# Reading the interface between a nanobody and a RelE/ParE toxin

The starting design is a 120-residue nanobody that rests all three CDR loops against a type II toxin-antitoxin system RelE/ParE family toxin from Pseudomonadota. Every structure and binding outcome here comes from prediction, not measurement.

Target sequence: MPTKKPIIWMGSSRSDLTKMPEAVKKDFGGALHGAQEGRSPEQAKALKGKVKGAVQLSEDDDGDTYRAVYTTELNDIVYVLHCFQKKSKSGISTPRIDVDLIERRLKDARMLHKQRRKAKR

Starting nanobody, numbered sequentially: QVQLQESGGGLVQPGGSLRLSCAASGLSISTNYMSWYRQAPGKERELVATTGPFDIDTQYADSVKGRFTISRDNAKNTVSLQMNSLKPEDTAVYYCNLEYFYYLGFKQYWGQGTQVTVSS

The predicted pose of the binder on its target:
């Protein structure tokens, strides 16, 4: 019987998500639930470059853009890496700080995943 | 309905040990974060120990590190707290907590608590 993949919340990602508007939390919660069941939400976008292997969800609310970044490349677990608001400043791209944090937490998630697979034996 | 039931509390002398157990029904613990909290009289409830799925992301309060060990038994759907080298300041009601991620947010389930008293 296949079971729902567990979620591991990296760093402050859990608390960051809970601070978002209710509509955003509902949409991201549904998408993450789908990822736990092995589905790829239509609104999810694969990230590239130094954060390749992560997937980004985006949701607009009242003129603001919110993001949730997770990965399912590490079989049987969903790692939520970073949840944040993209401010409507002059810069259109994701701030370097958020990209660097995602990269760091992706590395951490891969390290945790290796340790879990060793202990499983 | 999800239910958590703690057991194993009691009276013990300083330096002694106790093992608390928390049986969960209505929901599997295997894919969820499980935690122990405690609340002493006149104080706020504080986190003692937490463990994530597959024992990933296990954390302890500084005041209990090296003395307390959280563990889970997925087959019995139970989580335990081994408490060694107990001190009077460990006296509190201990609560088992299960956090379930639900697509509408987070849901927390609490047991009724079990009293631990460390006294000469």
């Amino acid at each position: 019987m296949p079971t729902k993949k567990p979620i591991i919340w990296m760093g402050s990602s859990r608390s960051d998500l809970t601070k978002m508007p209710e509509a955003v939390k509902k949409d991201f919660g549904g998408a993450l639930h789908g990822a736990q069941e092995g589905r790829s939400p239509e609104q999810a976008k694969a990230l590239k470059g130094k954060v390749k292997g992560a997937v980004q969800l985006s949701e607009d609310d009242d003129g603001d853009t919110y993001r949730a970044v997770y990965t399912t490349e590490l079989n049987d677990i969903v790692y939520v890496l970073h949840c944040f608001q993209k401010k409507s400043k002059s810069g259109i791209s994701t701030p370097r700080i958020d990209v660097d944090l995602i990269e760091r937490r992706l590395k951490d998630a891969r390290m945790l995943h290796k340790q879990r697979r060793k202990a499983k034996r | 309905q999800v239910q958590l039931q703690e057991s194993g509390g009691g009276l013990v002398q300083p330096g002694g040990s106790l093992r608390l157990s928390c049986a969960a029904s209505g929901l599997s613990i295997s894919t969820n974060y499980m935690s122990w909290y405690r609340q002493a009289p006149g104080k706020e409830r504080e986190l003692v120990a937490t463990t994530g799925p597959f024992d990933i992301d296990t954390q302890y309060a500084d005041s209990v590190k090296g003395r307390f060990t959280i563990s889970r038994d997925n087959a019995k759907n139970t989580v335990s707290l081994q408490m060694n080298s107990l001190k009077p300041e460990d006296t509190a009601v201990y609560y088992c907590n299960l956090e379930y991620f639900y697509y509408l947010g987070f849901k927390q389930y609490w047991g009724q608590g079990t009293q631990v008293t460390v006294s000469s």

The binder's T31 and Y33 (CDR1) and P53, F54 and I56 (CDR2) follow the target's P6–W9 stretch, mostly a strand, with CDR2 also reaching I77, L112 and R116. In CDR3, E99 forms a salt bridge with target R14, while F101 and F106 both meet target W9. This design is the first baseline, and each candidate is compared with the baseline it is made from.

## P53K + F101I

What happens with lysine at 53 and isoleucine at 101? The pair is predicted to be severely damaging. Binder P53 lies against target P6 and I8, and F101 against I7, W9, G29 and L32. Charge or altered shape could disturb these nonpolar contacts, but the candidate cannot be placed reliably, and neither substitution can be singled out.

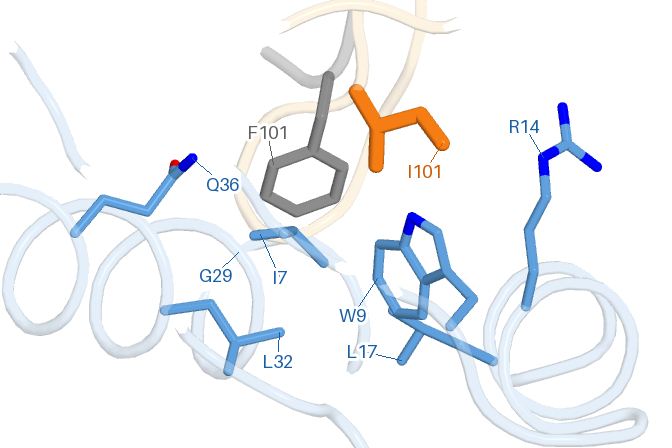
F101I laid onto the earlier pose, with the old side chain gray, the new one orange and target residues, including I7, W9 and L32, blue. Each close-up shows one of several predicted models, with close polar atoms joined by dashes; the text follows the consensus of the predictions, so the two can differ.

## F101P

How does proline fare at 101? It is predicted to be advantageous and enters the baseline. Proline keeps target I7, G29 and L32, leaves W9, and adds Q36 and H33, the latter with a backbone hydrogen bond.

The binder shifts, pairing its T31 backbone with that of target I7 while giving up some contacts, including Y100's hydrogen bond to target K4. A compact residue may let it settle better along the strand.

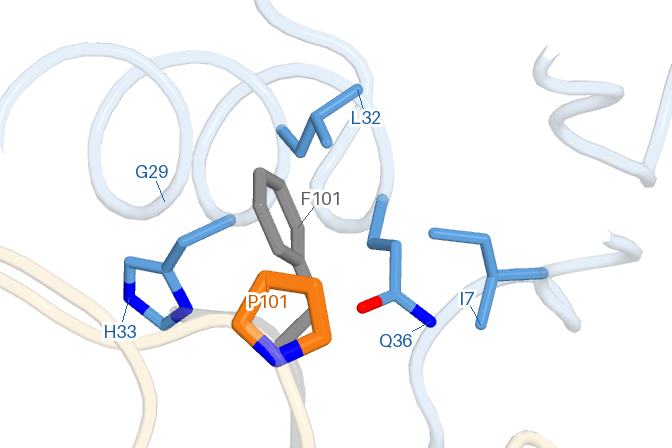
F101P near target I7, H33 and Q36, with the old binder laid onto the new pose.

## I56L

Does moving a side-chain branch matter at 56? The substitution is predicted to be tolerated, leaving the baseline unchanged. Isoleucine touches target I8 and L112, whereas leucine retains only L112, so that I8 contact seems dispensable.

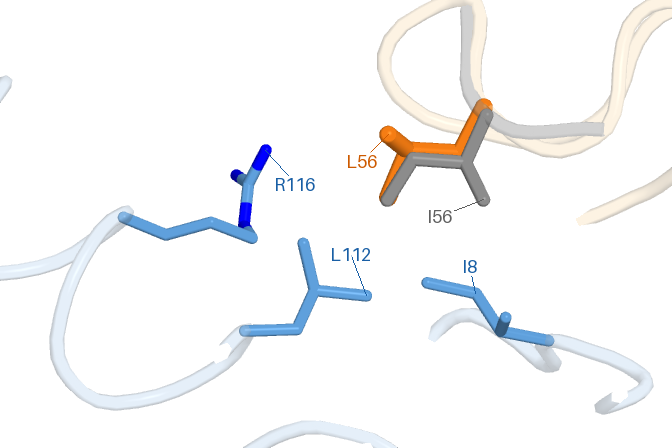
I56L beside target I8, L112 and R116.

## G105Q

What if position 105 acquires a side chain? Glutamine is predicted to be damaging, so glycine stays. Its backbone hydrogen bond with target K26 disappears, and glutamine finds no lasting partner. In the shifted pose, binder L104 reaches target W9, L17 and G29, but T31 loses its pairing with target I7. Glycine may permit a loop shape that glutamine resists.

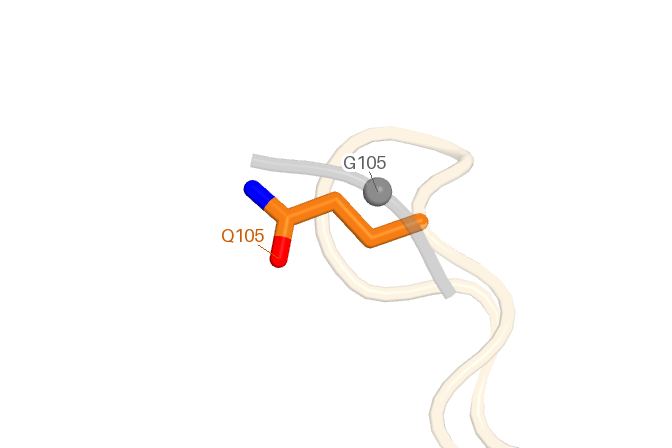
G105Q, with the old binder laid onto the new pose and no target residue close enough to draw.

## F106D

Can aspartate stand in at 106? It is predicted to be severely damaging, and no dependable pose emerges. Phenylalanine covers target W9, L17 and G29, a nonpolar patch that probably cannot repay the cost of stripping water from a carboxylate.

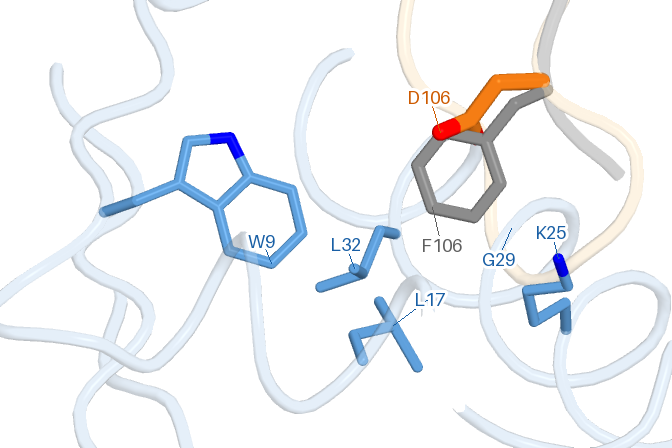
F106D laid onto the earlier pose near target W9, L17 and G29.

## L104G

What comes of removing the side chain at 104? This is predicted to be advantageous, and G104 is carried forward. Both residues only graze target K26, and binder P101 loses its backbone hydrogen bond to target H33. The contacts do not explain the gain, though extra loop freedom might.

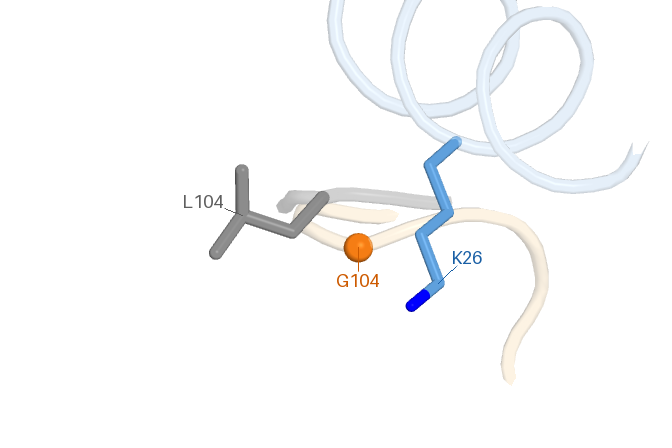
L104G beside target K26.

## S30R + P101T

How do arginine at 30 and threonine at 101 fare together? The combination is predicted to be advantageous and becomes the baseline. Where serine only brushes target P6, arginine hydrogen-bonds to the backbone of K4.

Unlike proline, threonine offers a hydroxyl and a backbone NH. It hydrogen-bonds to target K4 and Q36 and stays against H33, leaving I7, G29 and L32. Binder Y100 also meets K4, while Y102 and Y103 loosen from the target helix. Anchoring K4 plausibly helps, but the credit belongs to the pair.

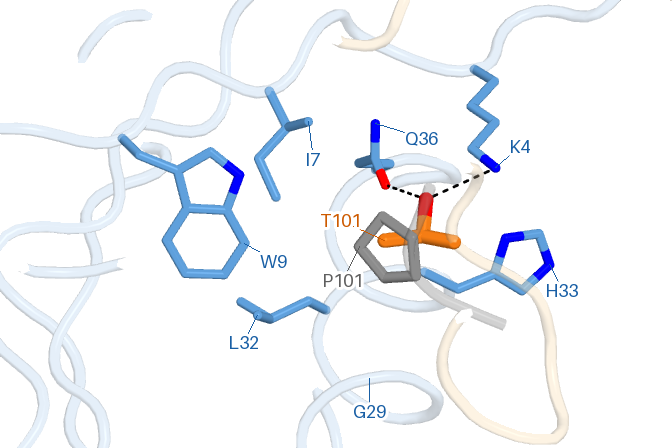
P101T among target residues including K4, H33 and Q36.

## R30I

What does isoleucine do at 30? It is predicted to be severely damaging. Its hydrocarbon side chain cannot replace arginine's hydrogen bond to the target's K4 backbone and finds no stable contact. Binder T31 also loses its K4 contact and I7 pairing, and P53 leaves I7, suggesting that arginine helps secure this stretch of the target.

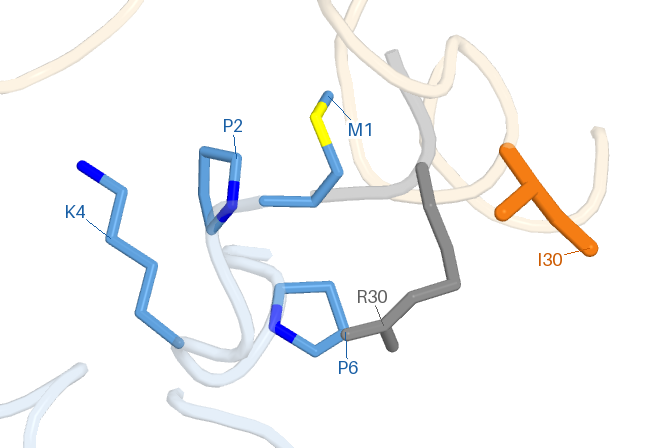
R30I near target M1, P2, K4 and P6.

## F106L

Is leucine interchangeable with phenylalanine at 106? The swap is predicted to be damaging. Leucine retains target L17 and G29 but loses W9. Hydrophobicity alone seems insufficient, and the broader aromatic ring may be needed to reach the tryptophan.

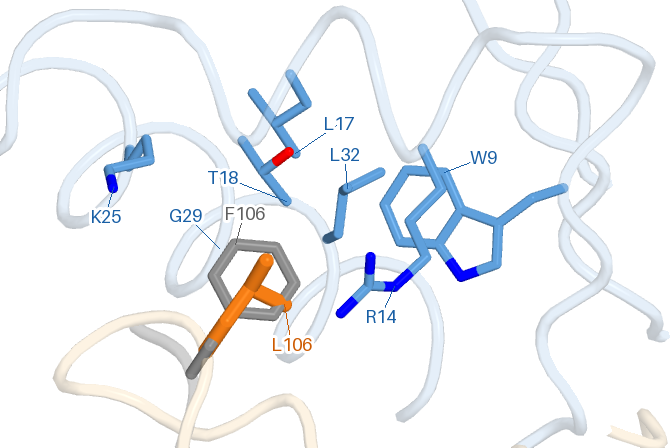
F106L near target W9, L17 and G29.

## S28T

Does an added methyl group matter at 28? Threonine is predicted to be tolerated but is not adopted. Neither residue consistently touches the target, which fits the neutral result. Elsewhere, binder I56 loses contact with target R116 at little apparent cost.

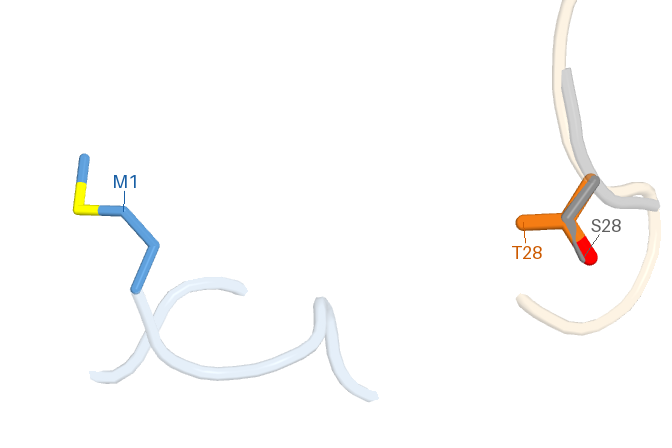
S28T near target M1.

## Y100F + G105N

What follows from phenylalanine at 100 and asparagine at 105? Together they are predicted to be severely damaging, leaving the pose uncertain. In the baseline, Y100 leans on target K4, and G105 skims K26, G29 and G30. Losing glycine may again distort the loop, although the missing tyrosine hydroxyl could also matter.

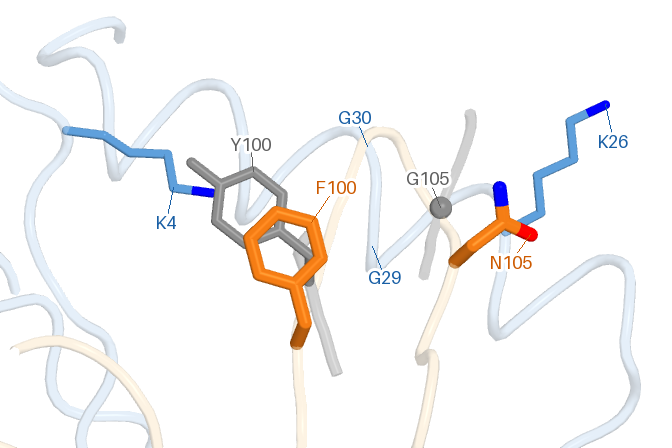
Y100F + G105N with target K4, K26, G29 and G30.

## Q108E

How does a negative charge fare at 108? Glutamate is predicted to be damaging. Neither it nor glutamine holds a persistent target contact, so the contacts leave this result unexplained.

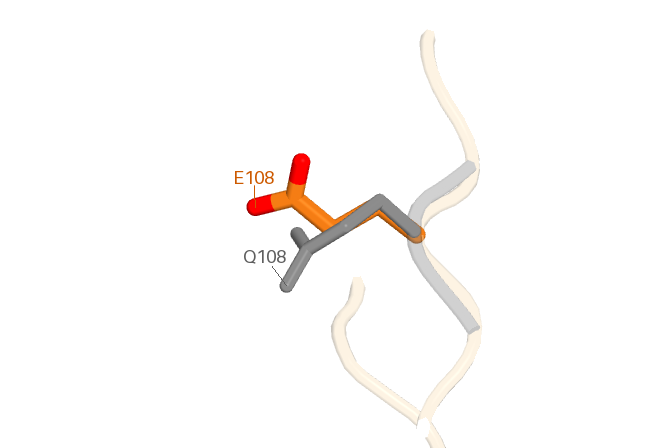
Q108E, with no target residue near enough to show.

## T101W

What happens with tryptophan at 101? It is predicted to be severely damaging. Threonine's hydrogen bonds to target K4 and Q36 vanish. Tryptophan makes a backbone hydrogen bond to H33 and covers W9, L17 and G29, exactly the target residues that binder F106 loses. The large ring appears to displace a useful neighbour.

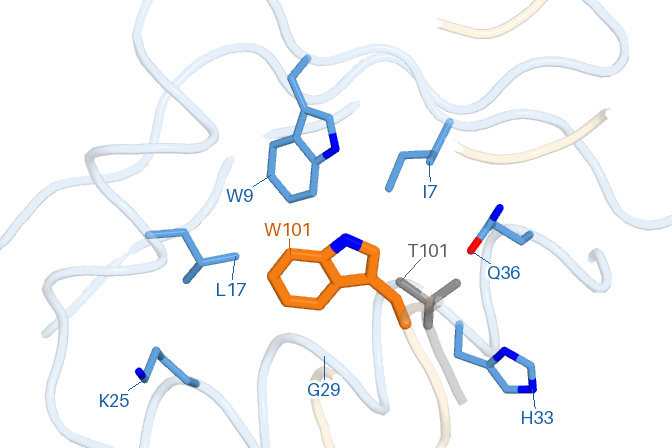
T101W near target W9, L17, G29 and H33.

## Y102W

And tryptophan at 102? This candidate is predicted to be damaging. Either ring makes only glancing contact with target G29, G30 and H33. Meanwhile binder T31 loses target K4 and I56 loses R116, so the cost may be indirect.

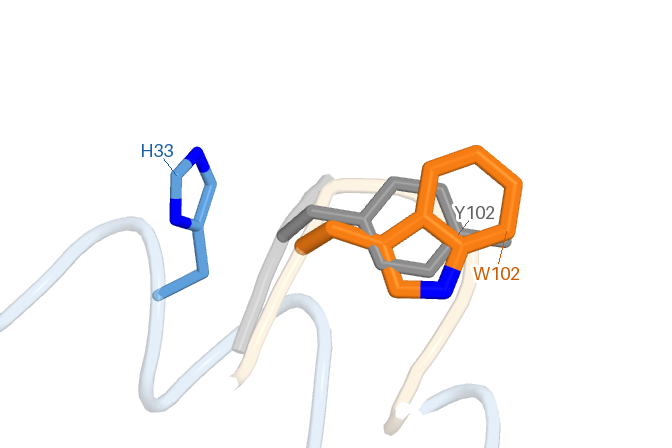
Y102W beside target H33.

## Y33L + T101M

What do leucine at 33 and methionine at 101 bring? The pair is predicted to be severely damaging. Leucine touches target W9 and R14 but lacks tyrosine's hydrogen bond to the W9 backbone. Methionine contacts target I7, W9, L32 and H33, with backbone hydrogen bonds to K4 and H33, but forfeits threonine's side-chain bonds to K4 and Q36. Either polar loss could matter, even though binder Y100 gains a hydrogen bond to K4.

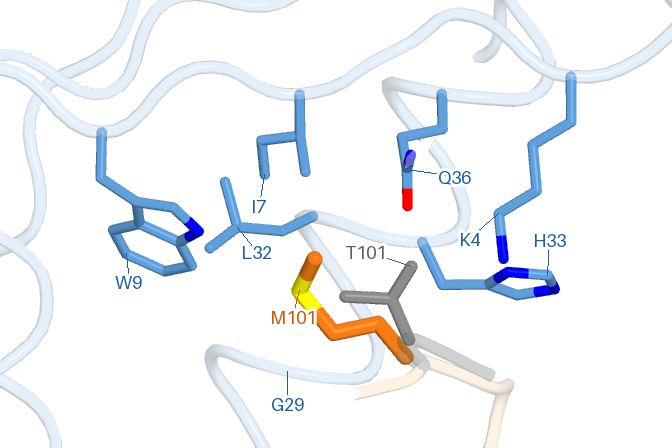
T101M near target K4, I7, W9, L32 and H33.

## T101R

Can arginine, another hydrogen-bond donor, serve at 101? It is predicted to be severely damaging, with no trustworthy placement. Threonine fits among target K4, H33 and Q36, where arginine may be too long or repelled by the lysine.

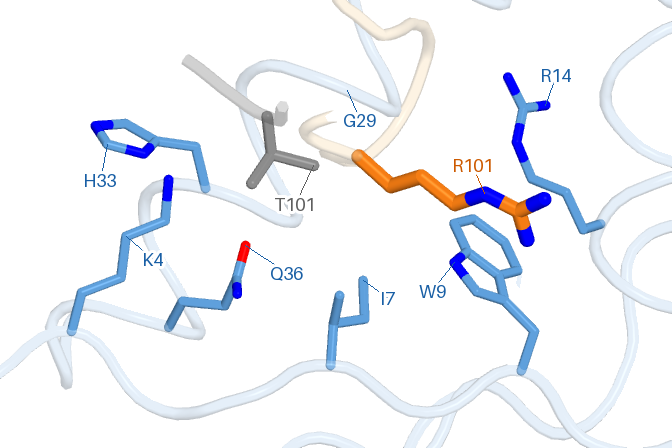
T101R laid onto the earlier pose near target K4, H33 and Q36.

## T101F

What if the original phenylalanine returns to 101? The reversal is predicted to be severely damaging. It contacts target I7, W9, G29, L32 and H33 and makes backbone hydrogen bonds to K4 and H33, while binder Y100 bonds to K4. However, threonine's side-chain bonds disappear, and binder F106 again loses its patch. As with tryptophan, the rings seem to compete.

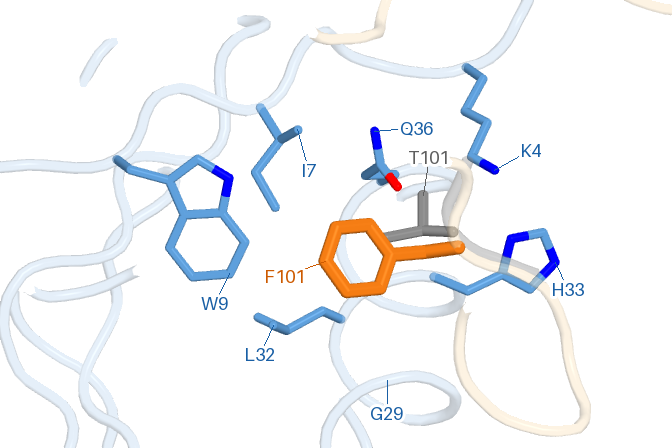
T101F near target I7, W9, G29, L32 and H33.

## The resulting design and what the target wants

The best design carries S30R + F101T + L104G. Together these substitutions are predicted to be strongly advantageous over the start, and the interface is modelled with confidence.

Final sequence: QVQLQESGGGLVQPGGSLRLSCAASGLSIRTNYMSWYRQAPGKERELVATTGPFDIDTQYADSVKGRFTISRDNAKNTVSLQMNSLKPEDTAVYYCNLEYTYYGGFKQYWGQGTQVTVSS

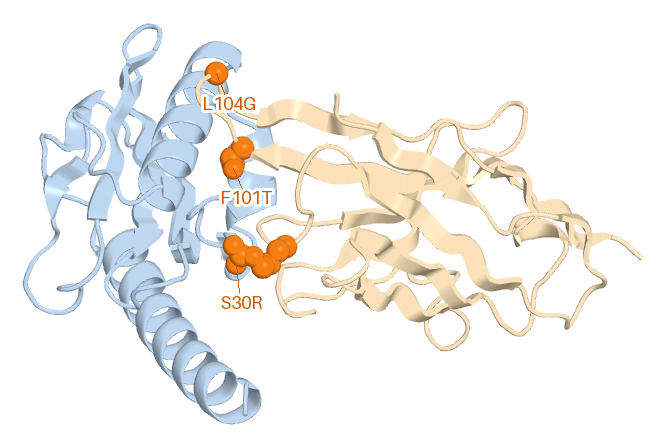
The final complex, with the target pale blue, the binder pale orange and side chains that differ from the start as orange spheres.

The predictions favor a binder that follows the target's K4–W9 stretch with hydrogen bonds: R30 to the K4 backbone, T31 backbone to backbone with I7, and Y33 to the W9 backbone. Nonpolar P53, F54 and I56 cover the surface around target P6, I8 and L112, with leucine also acceptable at 56.

In CDR3, they favor a compact, polar threonine at 101 for target K4 and Q36, and an aromatic F106 over W9, L17 and G29. Glycine is preferred at 104 and 105, while E99 pairs with target R14 and Y100 rests against K4. The predictions argue against bulky residues at 101, isoleucine at 30, tryptophan at 102, leucine or aspartate at 106, and glutamate at 108. Added nonpolar contact appears a poor trade here when it costs hydrogen bonds or displaces a well-placed neighbour.